# Designing an antibody against a Pseudomonas DUF6482 protein

How does an antibody grip a surface where greasy side chains lie among charged ones, next to glycines that offer only backbone? It has to cover the nonpolar groups while finding partners for the polar ones it takes away from water. That is the problem posed by this site on a DUF6482 family protein from Pseudomonas aeruginosa. All structures and binding outcomes here are computed predictions, not laboratory observations.

Target sequence: MNMQDLAGRVQAGHIDALHLVSLEGGIYVLEAQMGGRAYPVEDDLGQPVSLRSVEHARQVLRGLDRVPVSLVS

Starting antibody Fv: VH: QVQLVESGGGVVQPGRSLRLSCAASGFTFSSYAMHWVRQAPGKGLEWVAVIFNRPSIKYYTDSVKGRFTISRDNSKNTLYLQMNTLRAEDTAVYYCARTLNSDPSPDSLALSVWGKGTTVTVSS VL: DIQMTQSPSSLSASVGDRVTITCRASQSISKYLNWYQQKPGKAPKLLIYAASSLQSGVPSRFSGSGSGTDFTLTISSLQPEDFATYYCQQDYSLAFTFGGGTKVEIK

In silico complex, binder last:
């Protein structure tokens, strides 16, 4: 799902959690937890939202405070 | 010795499929992100795909999305690239490559180990 | 995607010359830039990672500098074995794009 779709689903109460997935080499990706399944969070071009720090992730997720965000490895 | 050996290249017609393999040895294969990088004749390097140590986490360059699938079998220390619906522009030497680090730190995805490459030619 | 522009596309230099190759990113990539060397008919070899960190086994005449959008690979005293094509690559975000390459020819 893209960031706009994610925002709408968060507002609708469909998202159980957001996972910030820590990968080797220090890159992070975002997954949305919905209905017991993990969905990649993507940009408008279908590329994964990828991040190099937790602080950058905090900025990207501004306004989505209604759902818990977990750092997972 | 850390080593990567690609195989499965060949000459195929457009629209056909090929599966590339990369045999890894001399390191804990399951701990590293693995990549495919290609180089068309006389051209530069193009990143194609990555698969992380969680094999469900994988990404592709736009031109191959929906046609190529990267995968790994950690029990066989082998990386794969399934290439479907091949086009003339997929003609290249295909390299498998391993990242510098298996951990989040130091934070780099630089490609420190490369195979010799396997050649794919797509022509009528 | 982040576009990486290398310049020059080719150059000729003499043994002993100081050689400078540049790479420019279409947006800030912090320090997340790598340099590779490729000799004809061979696989690429990692030279520099994280903009300025020298890979193990790489001669000290190679150095990298830069941050943000502008990056430089420098060969302080060109040797005959440095005839190759050089590529930059960003690993800041997916997709991990390469520059177009710089071919270095020895006079």
């Amino acid at each position: 799902m893209n960031m706009q779709d994610l925002a709408g689903r968060v507002q609708a109460g469909h998202i159980d959690a957001l996972h910030l997935v820590s990968l080797e080499g220090g890159i992070y990706v975002l997954e949305a937890q919905m209905g017991g399944r993990a969905y990649p969070v993507e940009d408008d071009l279908g590329q994964p939202v990828s991040l190099r720090s937790v602080e950058h992730a905090r900025q990207v997720l501004r306004g989505l405070d209604r759902v818990p965000v977990s750092l997972v490895s | 010795q850390v080593q990567l050996v690609e195989s499965g290249g060949g000459v195929v017609q457009p629209g056909r499929s090929l599966r590339l393999s990369c045999a890894a040895s001399g390191f804990t294969f399951s701990s590293y992100a693995m990549h495919w990088v290609r180089q068309a004749p006389g051209k530069g390097l193009e990143w194609v795909a990555v698969i992380f140590n969680r094999p469900s986490i994988k990404y592709y360059t736009d031109s191959v999305k929906g046609r190529f699938t990267i995968s790994r079998d950690n029990s066989k220390n082998t990386l794969y690239l399934q290439m479907n619906t091949l086009r003339a522009e997929d003609t290249a030497v295909y390299y498998c490559a391993r990242t510098l680090n298996s951990d989040p730190s130091p934070d780099s995805l630089a490609l420190s180990v490369w195979g010799k490459g396997t050649t794919v030619t797509v022509s009528s | 995607d982040i576009q990486m522009t290398q310049s020059p596309s080719s150059l000729s230099a003499s043994v002993g010359d100081r050689v400078t190759i540049t790479c420019r990113a279409s947006q800030s990539i912090s320090k997340y830039l790598n340099w590779y060397q490729q000799k004809p008919g061979k696989a690429p070899k990692l030279l520099i990672y994280a903009a300025s960190s020298l890979q193990s086994g790489v001669p000290s005449r190679f150095s990298g500098s830069g941050s943000g959008t502008d990056f430089t690979l420098t060969i302080s005293s060109l040797q005959p074995e440095d005839f190759a094509t050089y590529y930059c690559q960003q690993d800041y975000s997916l997709a991990f794009t390469f520059g177009g390459g710089t071919k270095v020819e020895i006079k």

Antibody residues are marked HC (heavy chain) or LC (light chain), and unmarked residues belong to the target. Numbering is sequential along each chain. Each candidate is built from, and compared with, the best design so far, called the working design.

## 1. HC R54L

In terms of binding, is HC R54L an improvement or a regression over the starting design?

Result: A large predicted regression.

In CDR-H2, HC R54 donates a hydrogen bond to the backbone of target S73. Leucine is shorter and its side chain has no donor, so the loss of that polar reach may be responsible. The candidate cannot be placed reliably on the target, which leaves its contacts unknown.

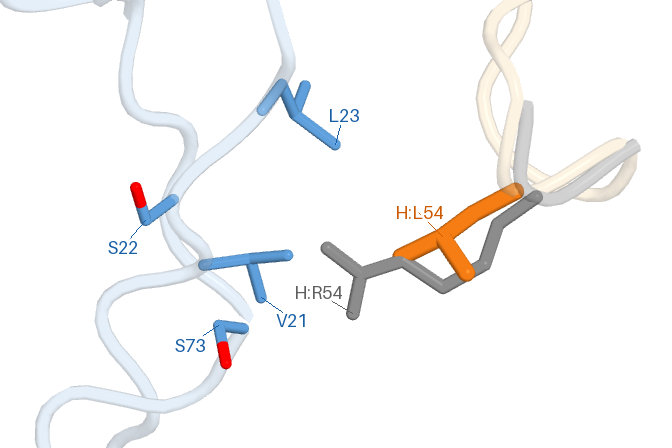
HC R54L laid onto the earlier design's pose near target V21, S22, L23 and S73, with the old side chain gray, the new one orange and target residues blue. Each close-up shows one of several predicted models, with close polar atoms joined by dashes; the text goes by what most predictions agree on, which may be fewer bonds.

## 2. HC S108F

If HC S108F were adopted, would it be worth keeping?

Result: No, predicted binding declines sharply.

HC S108, in CDR-H3, makes a backbone-to-backbone hydrogen bond with target G25. Phenylalanine has the same backbone groups, yet no dependable binding mode emerges. Its ring may be hard to accommodate where the main chains come so close.

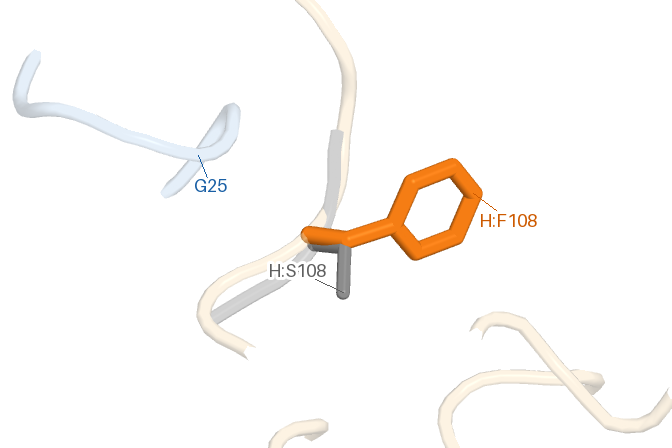
HC S108F with target G25.

## 3. LC Y32Q

What's the likely effect of LC Y32Q?

Result: A large loss in predicted binding.

LC Y32, in CDR-L1, rests against target R52. An aromatic ring suits arginine, offering a broad face to its flat, positive end. Glutamine lacks that face, a plausible cause of the loss, although the modelled complex is too uncertain to confirm it.

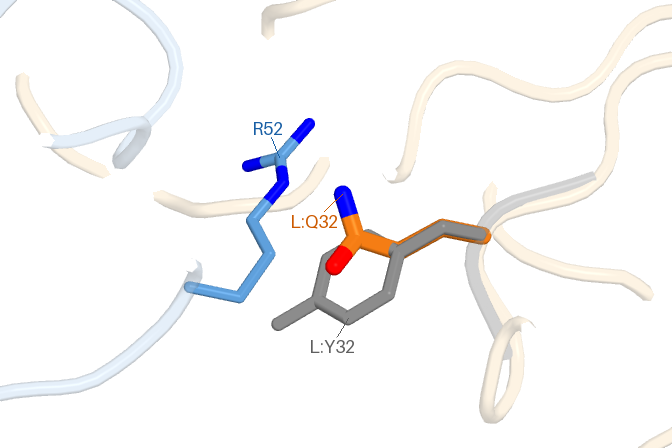
LC Y32Q laid onto the earlier design's pose, with target R52.

## 4. HC N53S

Is binding to the target preserved with HC N53S?

Result: Preserved and improved, according to the prediction.

HC N53, in CDR-H2, lies against target E24 and hydrogen-bonds to it through the antibody backbone. Serine keeps that bond and adds one from its hydroxyl, a short donor well suited to a carboxylate. Next door, HC R54 gains a salt bridge with target E31. Both gains probably help, and this candidate becomes the working design.

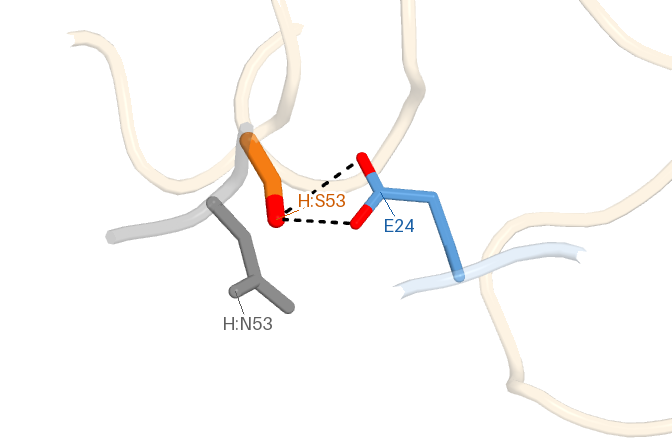
HC N53S with target E24.

## 5. LC Y32D

Is LC Y32D an improvement or a regression over the working design?

Result: A severe regression in predicted binding.

Placing an acid near target R52 looks attractive on charge alone. But the tyrosine's packing is given up, and the candidate finds no convincing position on the target. A short carboxylate appears to be a poor substitute for the ring.

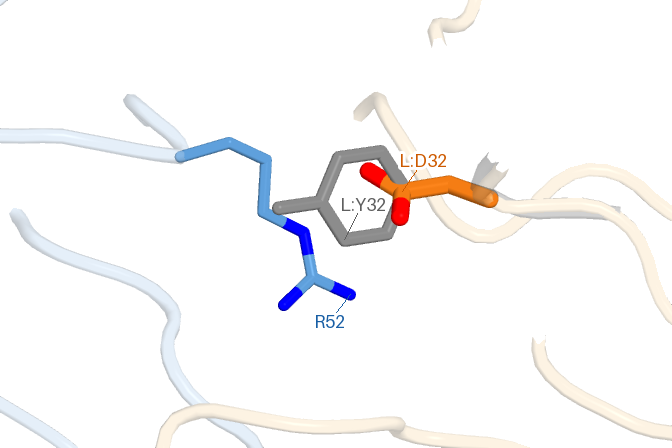
LC Y32D laid onto the earlier design's pose, with target R52.

## 6. HC S108A

Would HC S108A be worth keeping for binding purposes?

Result: No, modelled binding falls steeply.

The backbone bond to target G25 dwindles to a glancing contact, and neighboring HC D107 loses the salt bridge it makes with target R52 in the working design. Alanine is small, so bulk cannot be the whole story at this position. The serine hydroxyl may help hold CDR-H3 in shape.

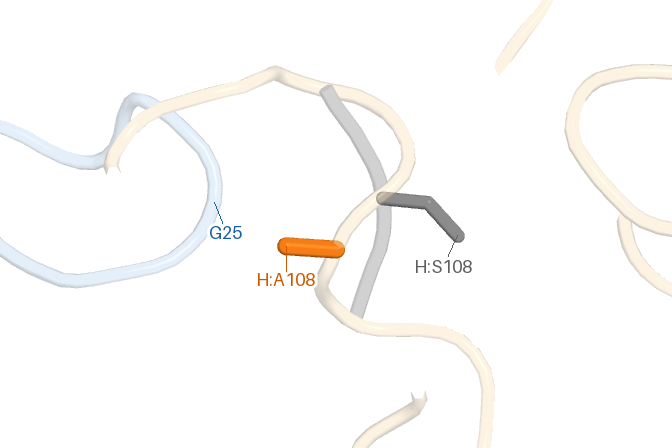
HC S108A with target G25, the old binder laid onto the new pose.

## 7. HC P106R

What effect should we expect from HC P106R?

Result: No real change in predicted binding.

This CDR-H3 proline only grazes target G25. Arginine, which unlike proline has a backbone NH, forms a main-chain hydrogen bond with target G26. Elsewhere, HC D62 bonds to target Q47, HC K65 bonds to the backbone of target G46, and HC P104 meets target L23, while HC Y59 loses its packing against target Q47. These contacts do not explain why there is no net gain. The working design keeps its proline.

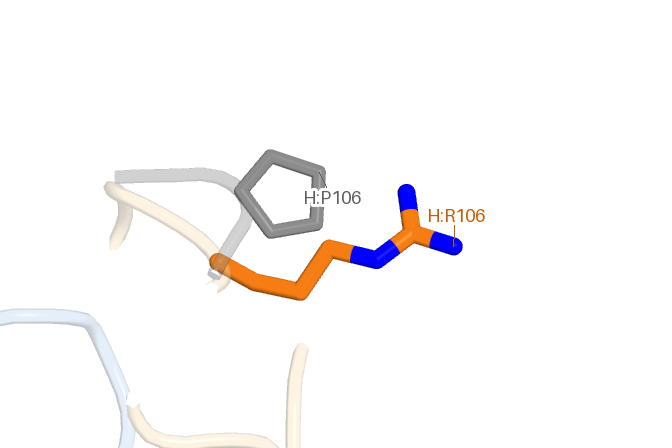
HC P106R, with no target residue close enough to be drawn.

## 8. HC F52H

Is binding preserved in the HC F52H candidate?

Result: No, it is predicted to be greatly reduced.

HC F52, in CDR-H2, covers target L23, E24 and I27. Histidine is also aromatic, but it is smaller and more polar, probably a poor match for leucine and isoleucine. No trustworthy complex is obtained with it.

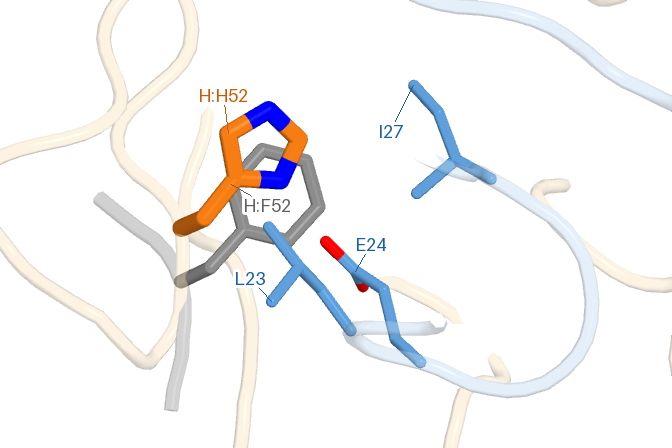
HC F52H with target L23, E24 and I27.

## 9. HC D103W and HC L109W

Taken together, are HC D103W and HC L109W an improvement or a regression?

Result: A major predicted regression.

Both sit in CDR-H3, where HC D103 pairs its backbone with that of target G25 and HC L109 presses against target G25 and I27. With the tryptophans, the antibody's placement becomes uncertain. They may crowd a closely fitted loop, but neither can be blamed individually.

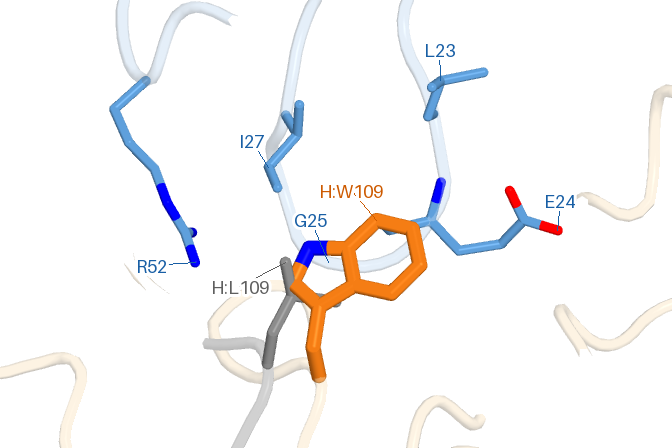
HC L109W with target L23, E24, G25, I27 and R52.

## 10. HC S108N and LC Y32E

If HC S108N and LC Y32E were adopted together, would they be worth keeping?

Result: No, computed binding declines heavily.

This pair replaces both the serine whose backbone bonds to target G25 and the ring beside target R52, and it yields no reliable structure to inspect. The loss agrees with earlier changes at each position, though their shares cannot be separated here.

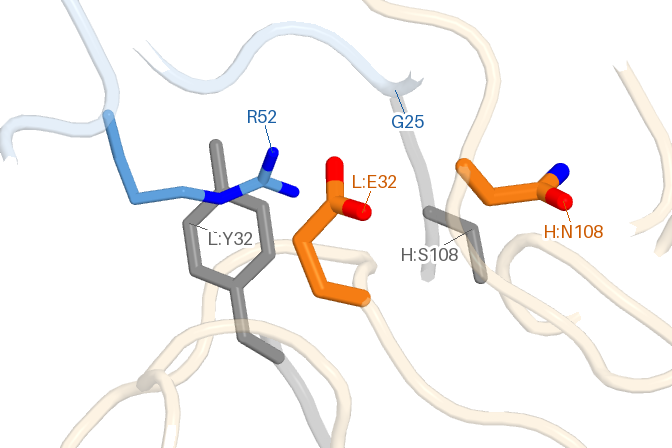
HC S108N and LC Y32E with target G25 and R52.

## 11. HC Y59T and LC Y32Q

What's the likely effect of combining HC Y59T with LC Y32Q?

Result: A loss in predicted binding.

In CDR-H2, HC Y59 lies against target Q47 and P48, whereas the shorter threonine reaches only the proline. LC Q32 replaces ring packing with a hydrogen bond to target R52. LC Y92 gains a backbone bond to that arginine, and LC L94 settles against target I27 and P48.

However, HC D107 and LC D91 lose their salt bridges to target R52, and HC S108 loses its bond to target G25. The losses seem to outweigh the gains, though we cannot assign them to either change.

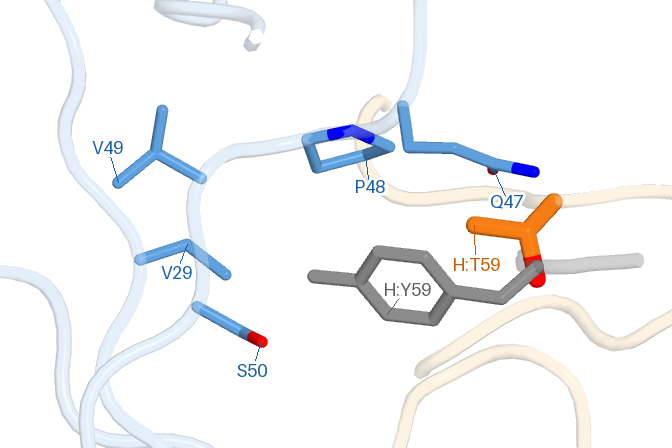
HC Y59T with target V29, Q47, P48, V49 and S50.

## 12. LC L94A

Is binding to the target preserved with LC L94A?

Result: Preserved and improved in the model.

In the working design, this CDR-L3 leucine only brushes target Q47 and S50, and alanine retains just a faint contact with the serine. The gains appear elsewhere: HC I57 packs against target P48, HC K65 meets target L45, and the backbone of LC Y92 bonds to target R52. Trimming an underused side chain may let the surrounding surfaces fit better. The change joins HC N53S in the working design.

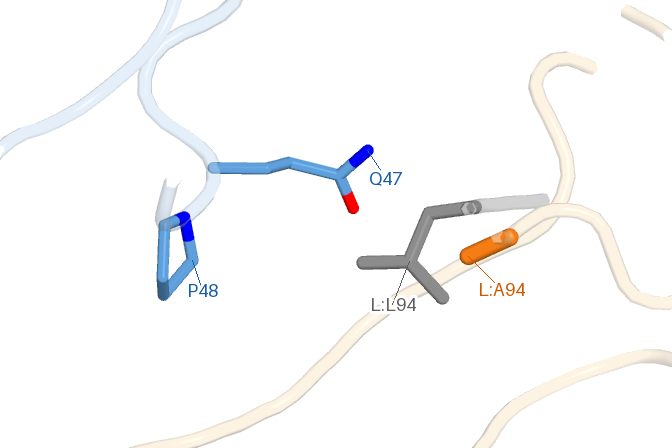
LC L94A with target Q47 and P48.

## 13. HC F52H

With LC L94A now in place, is HC F52H an improvement or a regression?

Result: Again a large predicted regression.

Phenylalanine still covers target L23, E24 and I27 in the working design, and histidine again leaves the binding mode unresolved. The same outcome in a second background strengthens the inference that this spot favors a nonpolar ring.

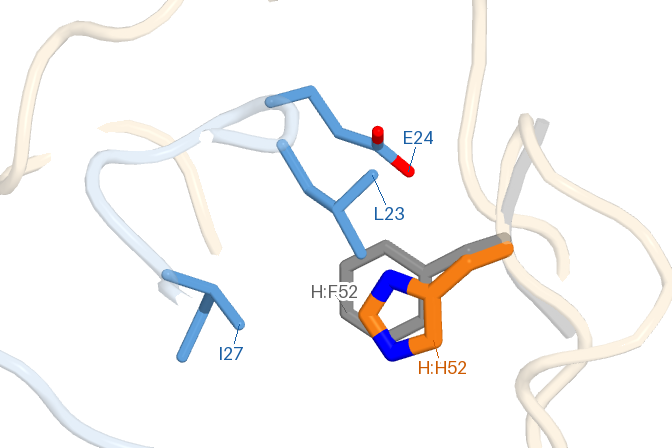
HC F52H beside target L23, E24 and I27.

## 14. HC P104D

Would HC P104D be worth adopting?

Result: No, binding is expected to decline.

HC P104, in CDR-H3, shares a backbone hydrogen bond with target G26. Aspartate makes no lasting target contact, and HC D103 also loses its bond to target G25. HC P106 takes over backbone bonding to target G26, while LC Y92 and LC F96 pick up packing against target H56 and I27, respectively. This apparently does not compensate, suggesting that proline's rigidity helps align the loop.

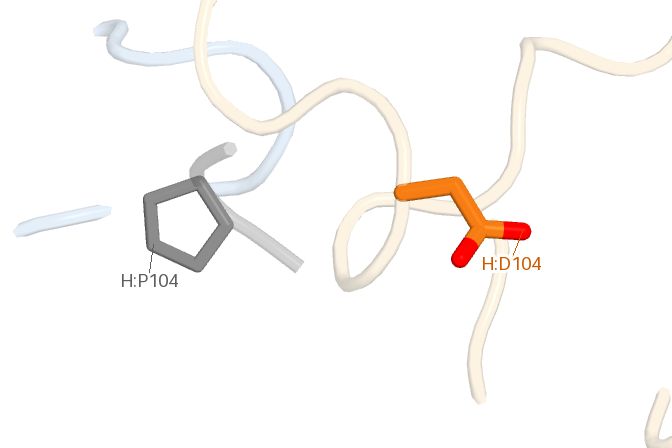
HC P104D, the old binder laid onto the new pose, with no target residue near enough to be drawn.

## 15. HC I57Y and LC A95R

What's the likely effect of HC I57Y together with LC A95R?

Result: A gain in predicted binding.

HC I57, in CDR-H2, touches target L23, V29 and P48. Tyrosine keeps these contacts, extends to target P40 and hydrogen-bonds to target E31, its ring and hydroxyl suiting a greasy patch with an acidic rim. In CDR-L3, LC A95 has no consistent contact, whereas the longer arginine lies against target Q47.

HC Y59 also gains a bond to the backbone of target V49, and the backbone of LC A94 bonds to target S50, while HC K65 stops packing against target L45. Either change, or both, could account for the improvement, and both are kept.

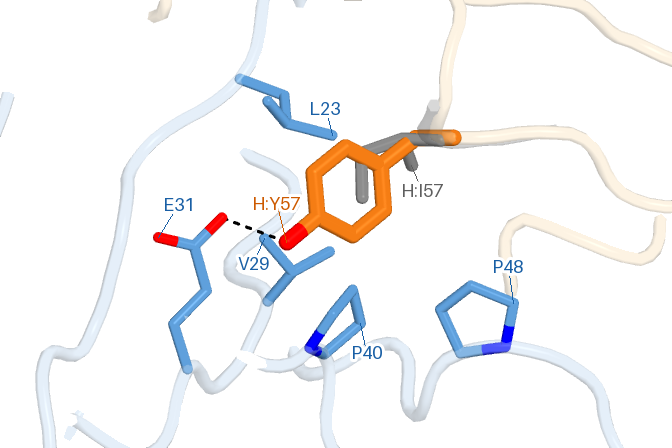
HC I57Y with target L23, V29, E31, P40 and P48.

## The resulting design

Candidate 15 is the best overall, carrying HC N53S, HC I57Y, LC L94A and LC A95R. It is predicted to bind far better than the starting antibody, and its interface is modelled with confidence.

Final sequence: VH: QVQLVESGGGVVQPGRSLRLSCAASGFTFSSYAMHWVRQAPGKGLEWVAVIFSRPSYKYYTDSVKGRFTISRDNSKNTLYLQMNTLRAEDTAVYYCARTLNSDPSPDSLALSVWGKGTTVTVSS VL: DIQMTQSPSSLSASVGDRVTITCRASQSISKYLNWYQQKPGKAPKLLIYAASSLQSGVPSRFSGSGSGTDFTLTISSLQPEDFATYYCQQDYSARFTFGGGTKVEIK

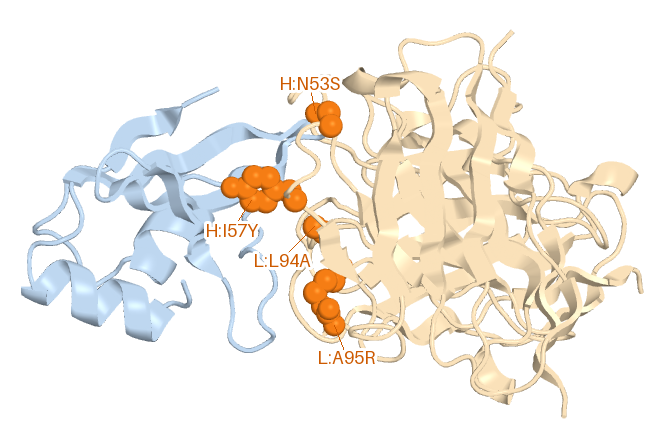
The whole final complex, with the target pale blue, the binder pale orange and side chains that differ from the start as orange spheres.

## What this target wants from a binder

Around target L23 and I27, the predictions favor nonpolar cover, with phenylalanine at HC 52 and HC L109 contributing alongside it. The nearby acids are matched by donors: HC S53 and the backbone of HC A33 engage target E24, and HC R54 pairs with target E31.

At target G25 and G26, recognition runs through the backbone of HC D103, HC P104 and HC S108. The predictions favor keeping that proline and serine, probably for the sake of loop shape. At target R52, they favor tyrosine at LC 32, supported by LC Y92 and the negative charge of LC D91.

Along target Q47 to S50, the favored arrangement keeps HC Y59 and uses a small residue at LC 94. It adds tyrosine at HC 57 and arginine at LC 95, whose benefit is predicted only as a pair.

The predictions argue against histidine at HC 52, leucine at HC 54, an acid or amide in place of the LC Y32 ring, and paired tryptophans at HC 103 and HC 109. They also caution against replacing HC P104 or HC S108: a residue that meets the target through its backbone may still depend on its side chain.